The starting design is a nanobody (VHH) directed at a chemotaxis-specific methylesterase from Pseudomonadota, of which the sequence here may cover a single domain.

Target sequence: MSKIRVLSVDDSALMRQIMTEIINSHSDMEMVATAPDPLVARDLIKKYNPDVLTLDVEMRAWTASIFWKN

Starting nanobody: QVQLVESGGGLVQAGGSLRLACIASGRTSSIFASAWFRQAPGKEREFVAAITSVLGTTYYGESVKGRFTISRDNAKNTVYLQMNRLKPEDTAVYFCAARVFLPGSRGVVTYKTFWGQGTQVTVSS

Co-folded model of the target and the binder:
């Protein structure tokens, strides 16, 4: 069974660490990358093609704009 | 919606102990992490400690590691901060925070942070 591949976006290094531990604690998920901002996230999404993004609600509109334009 | 109420702050002499409590209400089942932050006058808010909701993994700021302990009681929807060997530099308003997953769509999951009103801790020499 393939794992659900997750990428998390947060400008806090601590939150990226917490999210990584949360995601990797589940046998059916893996954190493939984390990003400090939506621009880095855009490049990592192209590279890793994750199944799921997690992000702060304040970043949602920016992330959606990146997805739809690219 | 999550509401957070802190309690347990007060005045204590250096070397003493206090235990803060943060009681959560509302849609608490979606909380995935809880944390304490503190803010002294004229300073930026500083991370103190965090605990994850499912596994109970704990994280501490460098300045409090070894002195403070975060814990939780899920039956009471309460997160605690045990503060030992308090120093004057621990004087601050302590804020409880909870991070909550929001419903998402199309492979995007968002979260939001809810904050309490804060409780004053004052450590005298």
């Amino acid at each position: 069974m393939s794992k659900i591949r997750v990428l998390s976006v947060d400008d806090s290094a601590l939150m990226r660490q917490i999210m990584t531990e949360i995601i990797n604690s589940h046998s059916d998920m893996e954190m493939v990358a984390t990003a400090p901002d939506p621009l880095v996230a855009r490049d990592l999404i192209k590279k890793y093609n994750p199944d799921v993004l997690t992000l702060d609600v304040e970043m949602r509109a920016w992330t959606a704009s990146i997805f739809w334009k690219n | 919606q999550v509401q957070l109420v802190e309690s347990g702050g007060g005045l204590v002499q250096a070397g003493g102990s206090l235990r803060l409590a943060c009681i959560a209400s509302g849609r608490t089942s979606s909380i995935f992490a809880s944390a304490w932050f503190r803010q002294a006058p004229g300073k930026e808010r500083e991370f103190v400690a965090a605990i994850t909701s499912v596994l109970g993994t704990t994280y501490y700021g460098e300045s409090v590691k070894g002195r403070f302990t975060i814990s939780r009681d899920n039956a009471k929807n309460t997160v605690y901060l045990q503060m030992n060997r308090l120093k004057p530099e621990d004087t601050a308003v302590y804020f409880c925070a909870a991070r909550v997953f929001l419903p998402g769509s199309r492979g995007v999951v968002t979260y939001k942070t809810f904050w309490g009103q804060g409780t004053q801790v004052t450590v005298s020499s």

Residues are numbered sequentially along each chain, not by an antibody scheme. All structures are predicted, and every binding outcome is computed from them rather than measured.

The nanobody sits across two neighbouring surfaces. On a target helix, its Phe32 (CDR1) rests against Met19 and Ile22, while framework Phe47 covers Leu14. From CDR2, Thr52 meets the target's Ile22, Leu55 meets Ser25, and Tyr59 lies along Leu14, Gln17, Ile18 and Glu21. From CDR3, Arg99 and Phe101 reach the target's Met15 and Met19.

Further along CDR3, Gly107, Val109 and Tyr111 pair backbone to backbone with a target strand, through its Leu53, Leu55 and Val57. The binder's Leu102, Thr110 and Lys112 gather around that same Val57. Each candidate is built on the best design so far, called the reference, and compared with it.

## Candidate 1: R106G

The predicted affinity of the R106G variant comes out about even with the reference. Neither arginine nor glycine at this CDR3 position keeps a steady contact with the target, which probably explains why a long, charged side chain can go unmissed. The starting design remains the reference.

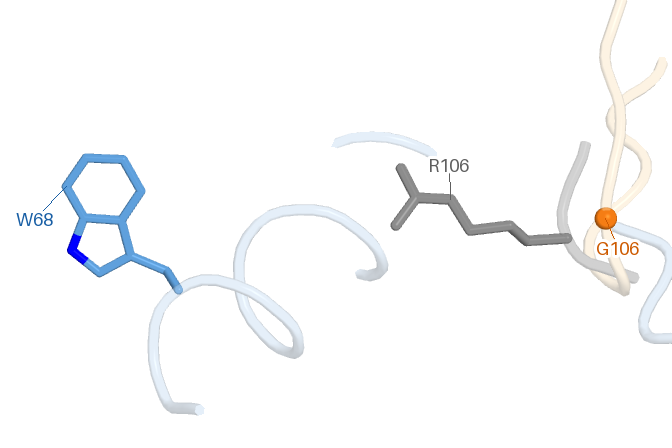
R106G near the target's Trp68, with the old side chain in gray, the new one in orange and target residues in blue. In every panel, a dashed line is a polar contact in that particular model; a bond that most other predictions lack is treated as absent in the text.

## Candidate 2: S30G

For S30G, the model expects binding to hold. Position 30 in CDR1 makes no lasting contact before or after, so the serine hydroxyl seems to offer the interface little. The substitution is not kept.

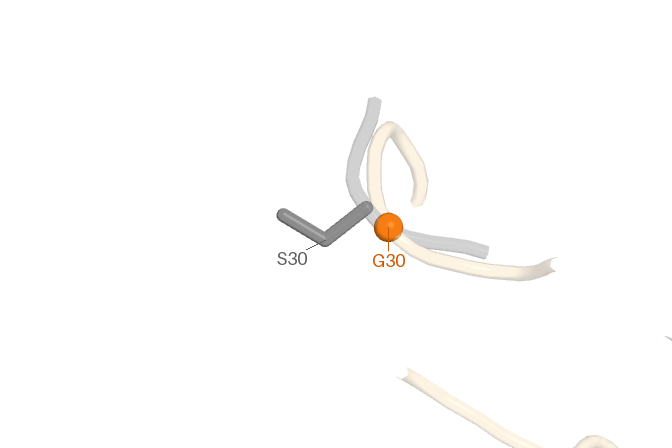
S30G, with no target residue close enough to be drawn.

## Candidate 3: T52L+L102W+Y111W

In the prediction, T52L+L102W+Y111W appears to impair binding severely, and the model cannot place the nanobody reliably. In the reference, Thr52 rests on the target's Ile22 and Leu102 on Val57, while Tyr111 hydrogen-bonds to Asp10 and lies against the target's Leu55 and Asp56. All three replacements are larger, so crowding is plausible, but none can be blamed individually.

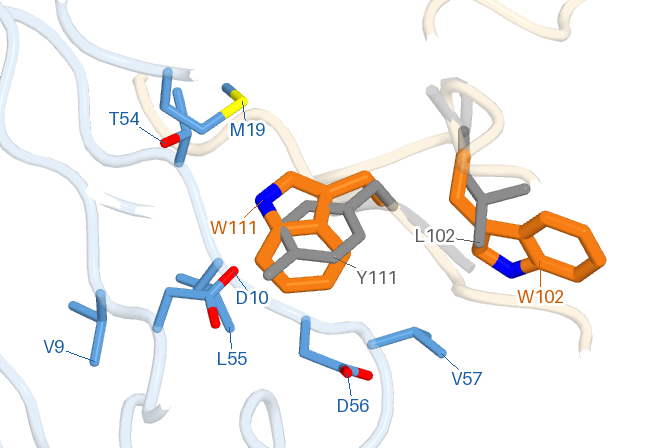
Y111W and L102W among target residues including Asp10, Met19, Leu55, Asp56 and Val57.

## Candidate 4: Y59D

The Y59D variant is predicted to be a far weaker binder than the reference, with no dependable docking position. Tyr59 in CDR2 spreads its ring along the target helix and hydrogen-bonds to Glu21. Aspartate is too short to cover Leu14 and Ile18, and would probably bring a negative charge close to that glutamate.

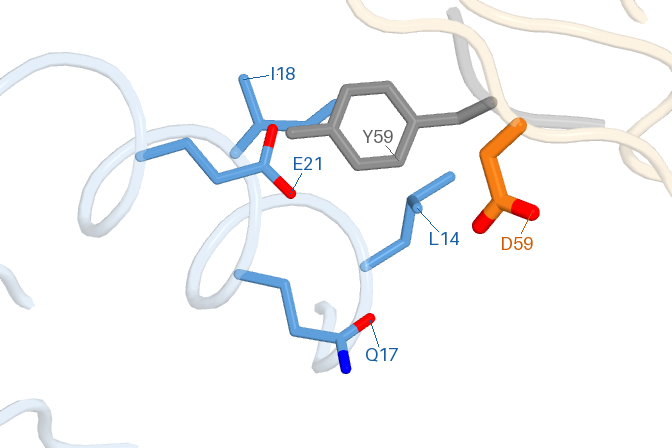
Y59D beside the target's Leu14, Gln17, Ile18 and Glu21.

## Candidate 5: Y59E

The computed affinity of the Y59E variant falls far behind the reference, and the placement is again uncertain. Glutamate reaches further than aspartate, but it still lacks a flat surface for the helix and normally cannot donate a hydrogen bond to the target's Glu21. Extra length is apparently not enough.

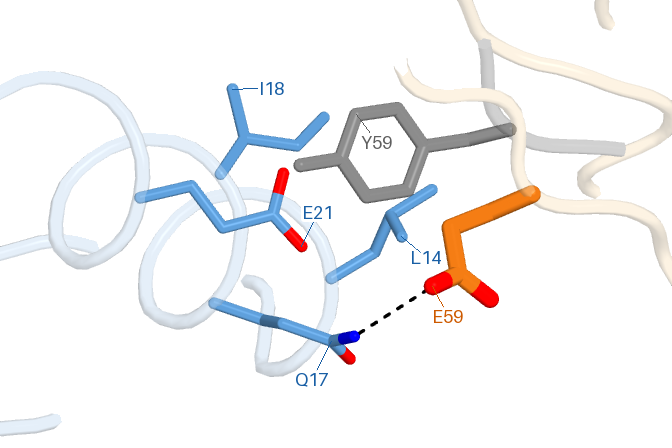
Y59E facing the target's Leu14, Gln17, Ile18 and Glu21.

## Candidate 6: L55V+Y59I+Y111D

For L55V+Y59I+Y111D, the model expects binding to fall sharply and settles on no trustworthy complex. Valine shortens the CDR2 side chain that reached the target's Ser25, and isoleucine has no hydroxyl to offer Glu21. Aspartate at 111 puts an acid where tyrosine sat beside the target's Asp10 and Asp56. Both binding surfaces are disturbed at once, so the cause cannot be narrowed down.

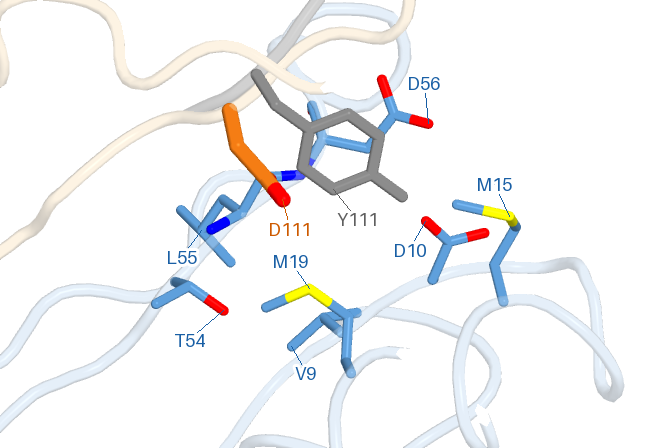
Y111D with target residues including Asp10, Met15, Met19, Leu55 and Asp56.

## Candidate 7: Y59W+G107A+Y111R

As modelled, Y59W+G107A+Y111R appears to impair binding, leaving the nanobody's position in doubt. Tryptophan keeps an aromatic ring at 59 but changes its size and hydrogen-bonding geometry. Alanine adds a methyl group where Gly107 pairs with the target's Leu53. Arginine at 111 might seem suited to the target's nearby aspartates, yet no benefit shows in this combination.

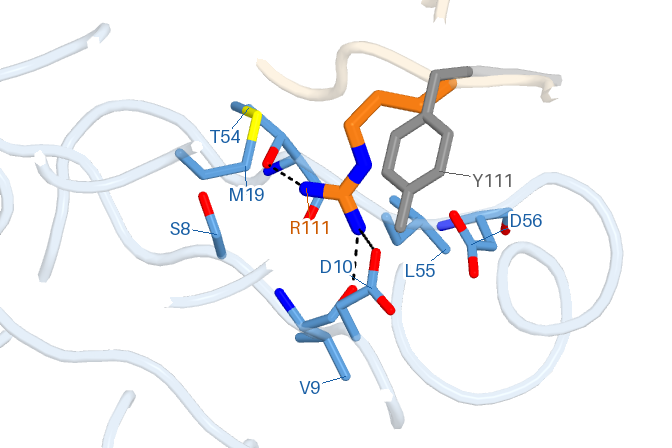
Y111R near target residues including Asp10, Thr54, Leu55 and Asp56.

## Candidate 8: A33V+T57N+V109I

The A33V+T57N+V109I variant is predicted to be a stronger binder than the reference. Ile109 retains valine's backbone hydrogen bonds to the target's Leu53 and Leu55, and adds side-chain packing against Val52. In CDR1, Val33 brushes the target's Ile18 and Ile22, where alanine had no steady contact. Asn57 in CDR2 only grazes Glu21, as threonine did, and Tyr59 loses its contact with Gln17.

Slightly fuller hydrophobic packing is a reasonable explanation, though no substitution is tested alone. All three are carried into the new reference.

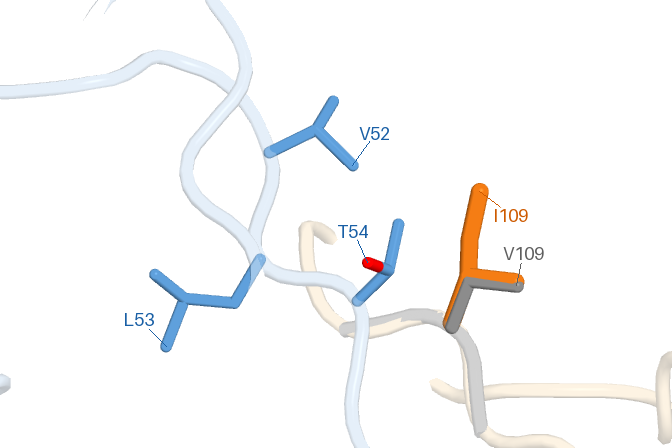
V109I against the target's Val52, Leu53 and Thr54.

## Candidate 9: G104T+G107V+T110G

The modelled affinity of the G104T+G107V+T110G variant comes out behind the reference. Thr104 gives up glycine's faint contact with the target's Arg60, while Val107 preserves the backbone bond to Leu53. Thr110 lay against the target's Leu55, Val57 and Arg60, whereas glycine only skims the first two.

Nearby, the binder's Arg99 gains a salt bridge to Asp56, Tyr111 meets Thr54, and Lys112 moves from Val57 to Glu58. These gains do not compensate, perhaps because of the packing lost at 110.

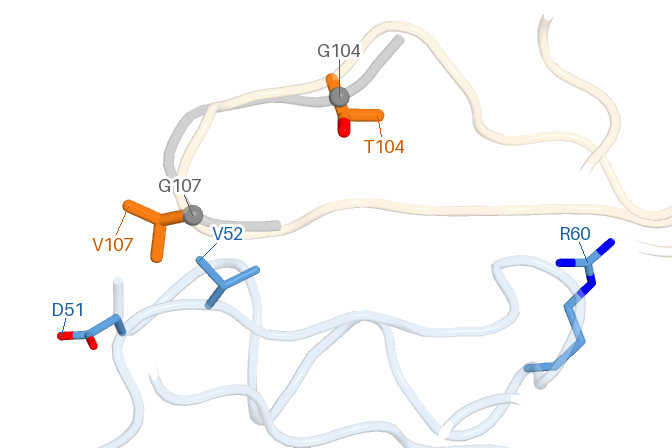
G107V and G104T with the target's Asp51, Val52 and Arg60.

## Candidate 10: Y111L

For Y111L, the model expects binding to fall. Leucine keeps the backbone pairing and nestles against the target's Met19, Thr54 and Leu55, but loses the hydrogen bond to Asp10 and the contact with Asp56.

The surrounding loop adjusts. Arg99 forms a salt bridge to Asp56, Ile109 reaches Thr54 and Thr110 hydrogen-bonds to Arg60, while Leu102 leaves Val57 and Thr110 leaves the target's Leu55. This single substitution suggests that the site rewards tyrosine's ring and polar tip over plain hydrophobic bulk.

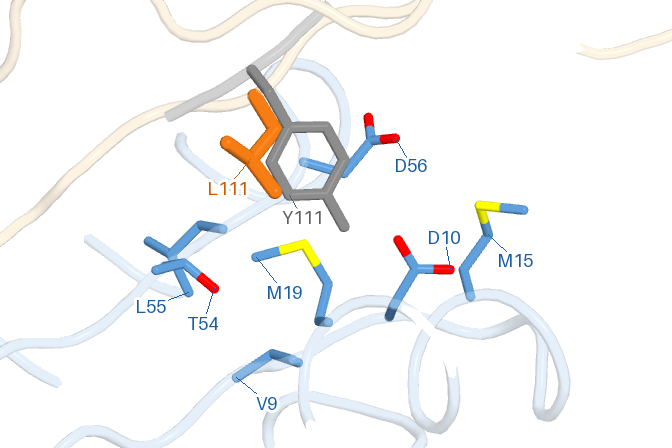
Y111L among target residues including Asp10, Met19, Thr54, Leu55 and Asp56.

## Candidate 11: Y59Q

In the model, Y59Q appears to impair binding severely, and the nanobody shifts on the target. Glutamine still touches Leu14 and Ile18 but loses both the packing and the hydrogen bond at Glu21. Since glutamine is neutral, charge repulsion cannot be the whole story at position 59. The likelier common factor is the loss of a rigid ring with a well-placed hydroxyl.

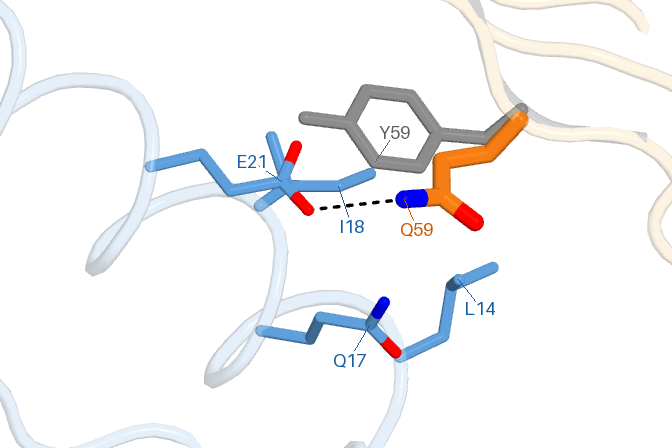
Y59Q with the target's Leu14, Gln17, Ile18 and Glu21, the old binder overlaid on the new pose.

## Candidate 12: Y59K+S105L+Y111R

The Y59K+S105L+Y111R variant is expected to bind far more weakly than the reference, and no convincing arrangement emerges. Leucine cannot reproduce the side-chain hydrogen bonding of Ser105, which engages the target's Arg60 in the reference. Both tyrosines give way to flexible, positive side chains. Although they replace partners of the target's Glu21 and Asp10, complementary charge does not rescue this combination.

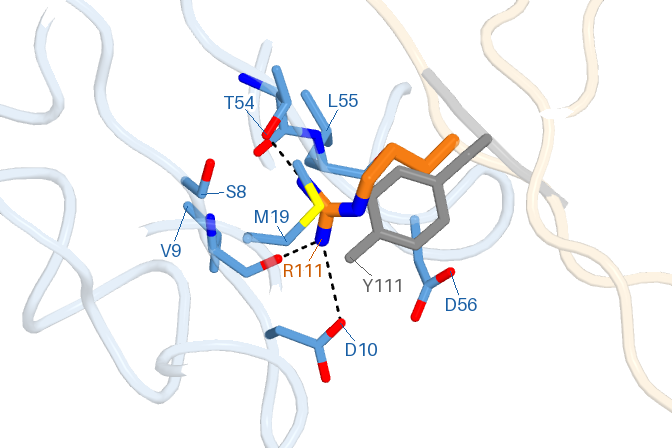
Y111R beside target residues including Val9, Asp10, Leu55 and Asp56.

## Candidate 13: L102Y+G107N+Y111A

The predicted affinity of the L102Y+G107N+Y111A variant trails the reference. Tyr102 loses leucine's hold on the target's Val57. Asn107 keeps the backbone bond to Leu53 and reaches Trp68, while Ala111 retains only its backbone pairing. Arg99 now packs and forms a salt bridge with the target's Asp56, but Thr110 slips off its Leu55 and Arg60. Strand pairing survives, which points to lost side-chain contacts as the likely cost.

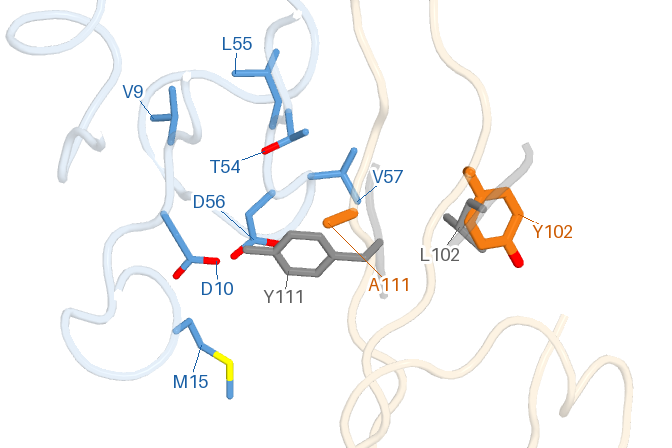
Y111A and L102Y with target residues including Asp10, Leu55, Asp56 and Val57.

## Candidate 14: I109H

For I109H, the model expects binding to drop. Histidine maintains the backbone bonds to the target's Leu53 and Leu55 but no longer packs against Val52. The binder's Val108 picks up Leu53, while Tyr59 loses Leu14. A branched aliphatic side chain probably suits this edge of the strand better than a polar ring.

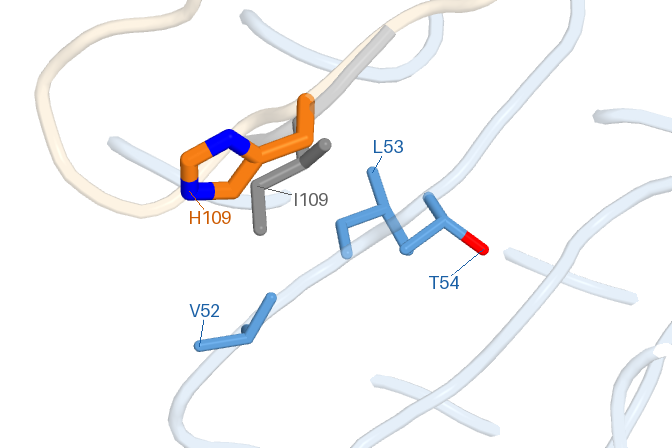
I109H next to the target's Val52, Leu53 and Thr54.

## Candidate 15: R99K

By the model's account, R99K appears to improve binding. In the current reference, Arg99 in CDR3 lies against the target's Met15 and forms a salt bridge with Asp10. Lysine keeps the Met15 packing and the positive charge but drops the salt bridge, so the contacts do not explain the gain. R99K joins the reference.

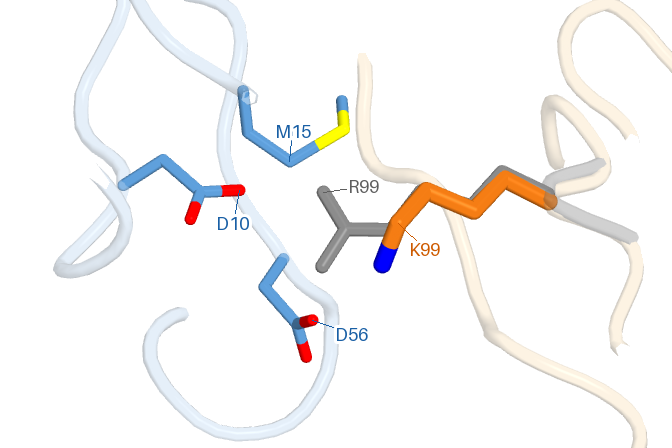
R99K with the target's Asp10, Met15 and Asp56.

## Candidate 16: L102I+T110L+K112E

The L102I+T110L+K112E variant is computed to be a stronger binder than the reference. Ile102 and Glu112 both stay against the target's Val57, despite the charge reversal at 112. Thr110, which in this reference packs only against the target's Leu55, becomes a leucine spanning Leu55, Val57 and Arg60. That broader nonpolar cover is a plausible source of the gain, but it is not isolated. All three substitutions are carried forward.

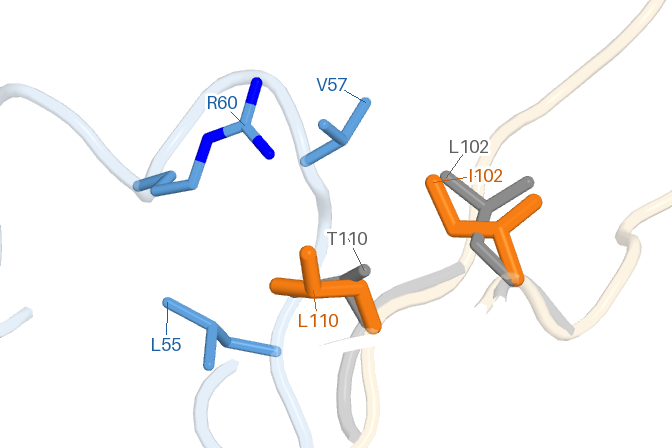
T110L and L102I around the target's Leu55, Val57 and Arg60.

## Candidate 17: F32M

The predicted affinity of the F32M variant comes out far behind the reference. Phe32 in CDR1 now spans the target's Met15, Met19 and Ile22, whereas methionine holds only Met19. Elsewhere, Tyr59 loses Leu14 and Ile102 loses Val57. New contacts from the binder's Thr52, Val108 and Tyr111, to the target's Ile22, Leu55 and Val9 backbone respectively, do not make up the difference. A slender, flexible chain seems a poor stand-in for the broad ring.

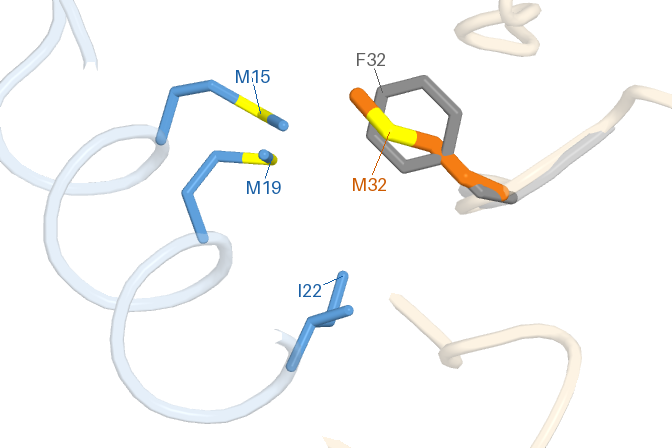
F32M against the target's Met15, Met19 and Ile22.

## Candidate 18: F32I

For F32I, the model expects binding to fall. Isoleucine makes only glancing contact with the three target residues that phenylalanine covers. The neighbouring Val33 moves onto Met15 and Ile18, and Tyr111 hydrogen-bonds to the target's Val9 backbone. The loss is smaller than with methionine, but both results suggest that this patch needs the ring's size and shape as well as hydrophobicity.

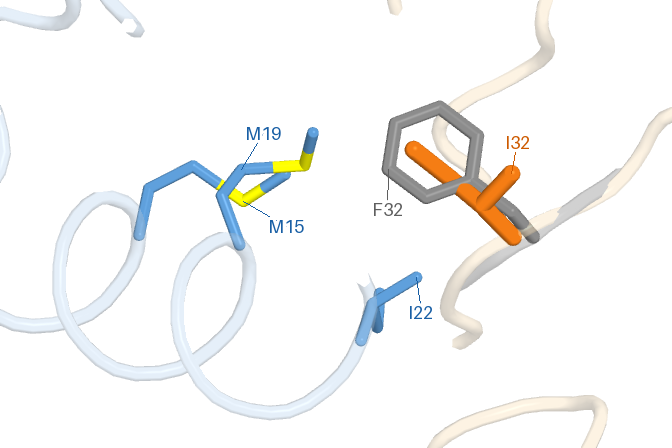
F32I facing the target's Met15, Met19 and Ile22.

## Candidate 19: I102V

In the prediction, I102V appears to have little effect on binding. The shorter valine just grazes the target's Val57, where isoleucine packs against it, so this contact seems to tolerate some trimming. The reference keeps Ile102.

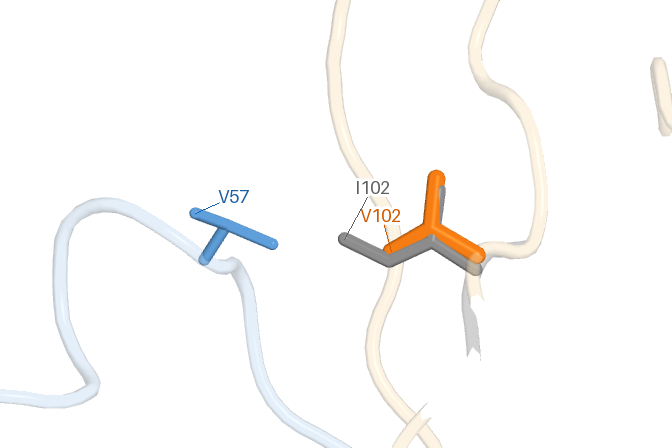
I102V beside the target's Val57.

## The resulting design

The best design is candidate 16, which carries A33V+T57N+R99K+L102I+V109I+T110L+K112E. It is predicted to bind far better than the starting nanobody, and its interface is modelled with confidence.

Final sequence: QVQLVESGGGLVQAGGSLRLACIASGRTSSIFVSAWFRQAPGKEREFVAAITSVLGNTYYGESVKGRFTISRDNAKNTVYLQMNRLKPEDTAVYFCAAKVFIPGSRGVILYETFWGQGTQVTVSS

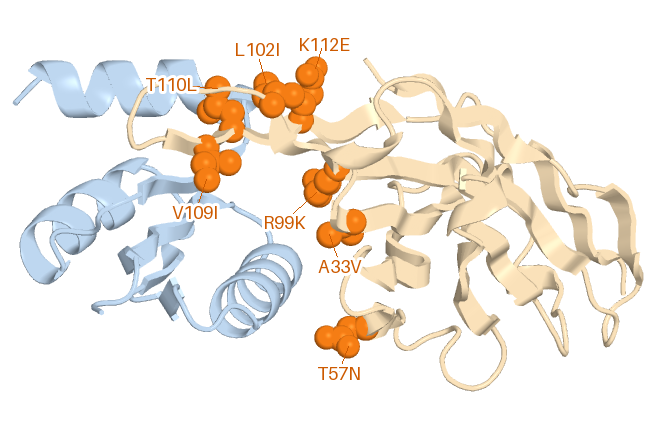
The whole final complex, with the target in pale blue, the binder in pale orange and side chains that differ from the start as orange spheres.

## What the target asks of a binder

On the helix, the predictions favor two aromatic anchors: the binder's Phe32 over Met15, Met19 and Ile22, and its Tyr59 across Leu14 and Ile18, hydrogen-bonded to Glu21. The binder's Phe47, Leu55 and Phe101 surround them in the final design, though none is tested alone. At 99, lysine is preferred to arginine against the target's Met15.

On the strand, they favor backbone pairing through binder positions 107, 109 and 111, supported by fitting side chains. That means tyrosine at 111 to reach the target's Asp10, and a branched aliphatic residue at 109, where isoleucine meets Val52 and Thr54. Leucine at 110 and a modest aliphatic residue at 102 suit the surface around the target's Val57, although the evidence for Leu110 comes from a combined change.

The predictions argue against replacing Phe32 or either anchoring tyrosine, especially with acidic or amide side chains at 59, and against histidine at 109. Large aromatics at 102 and glycine at 110 occur only in unfavourable combinations. Positions 30 and 106 accept glycine with no expected benefit, and a new salt bridge is not by itself a sign of better predicted binding.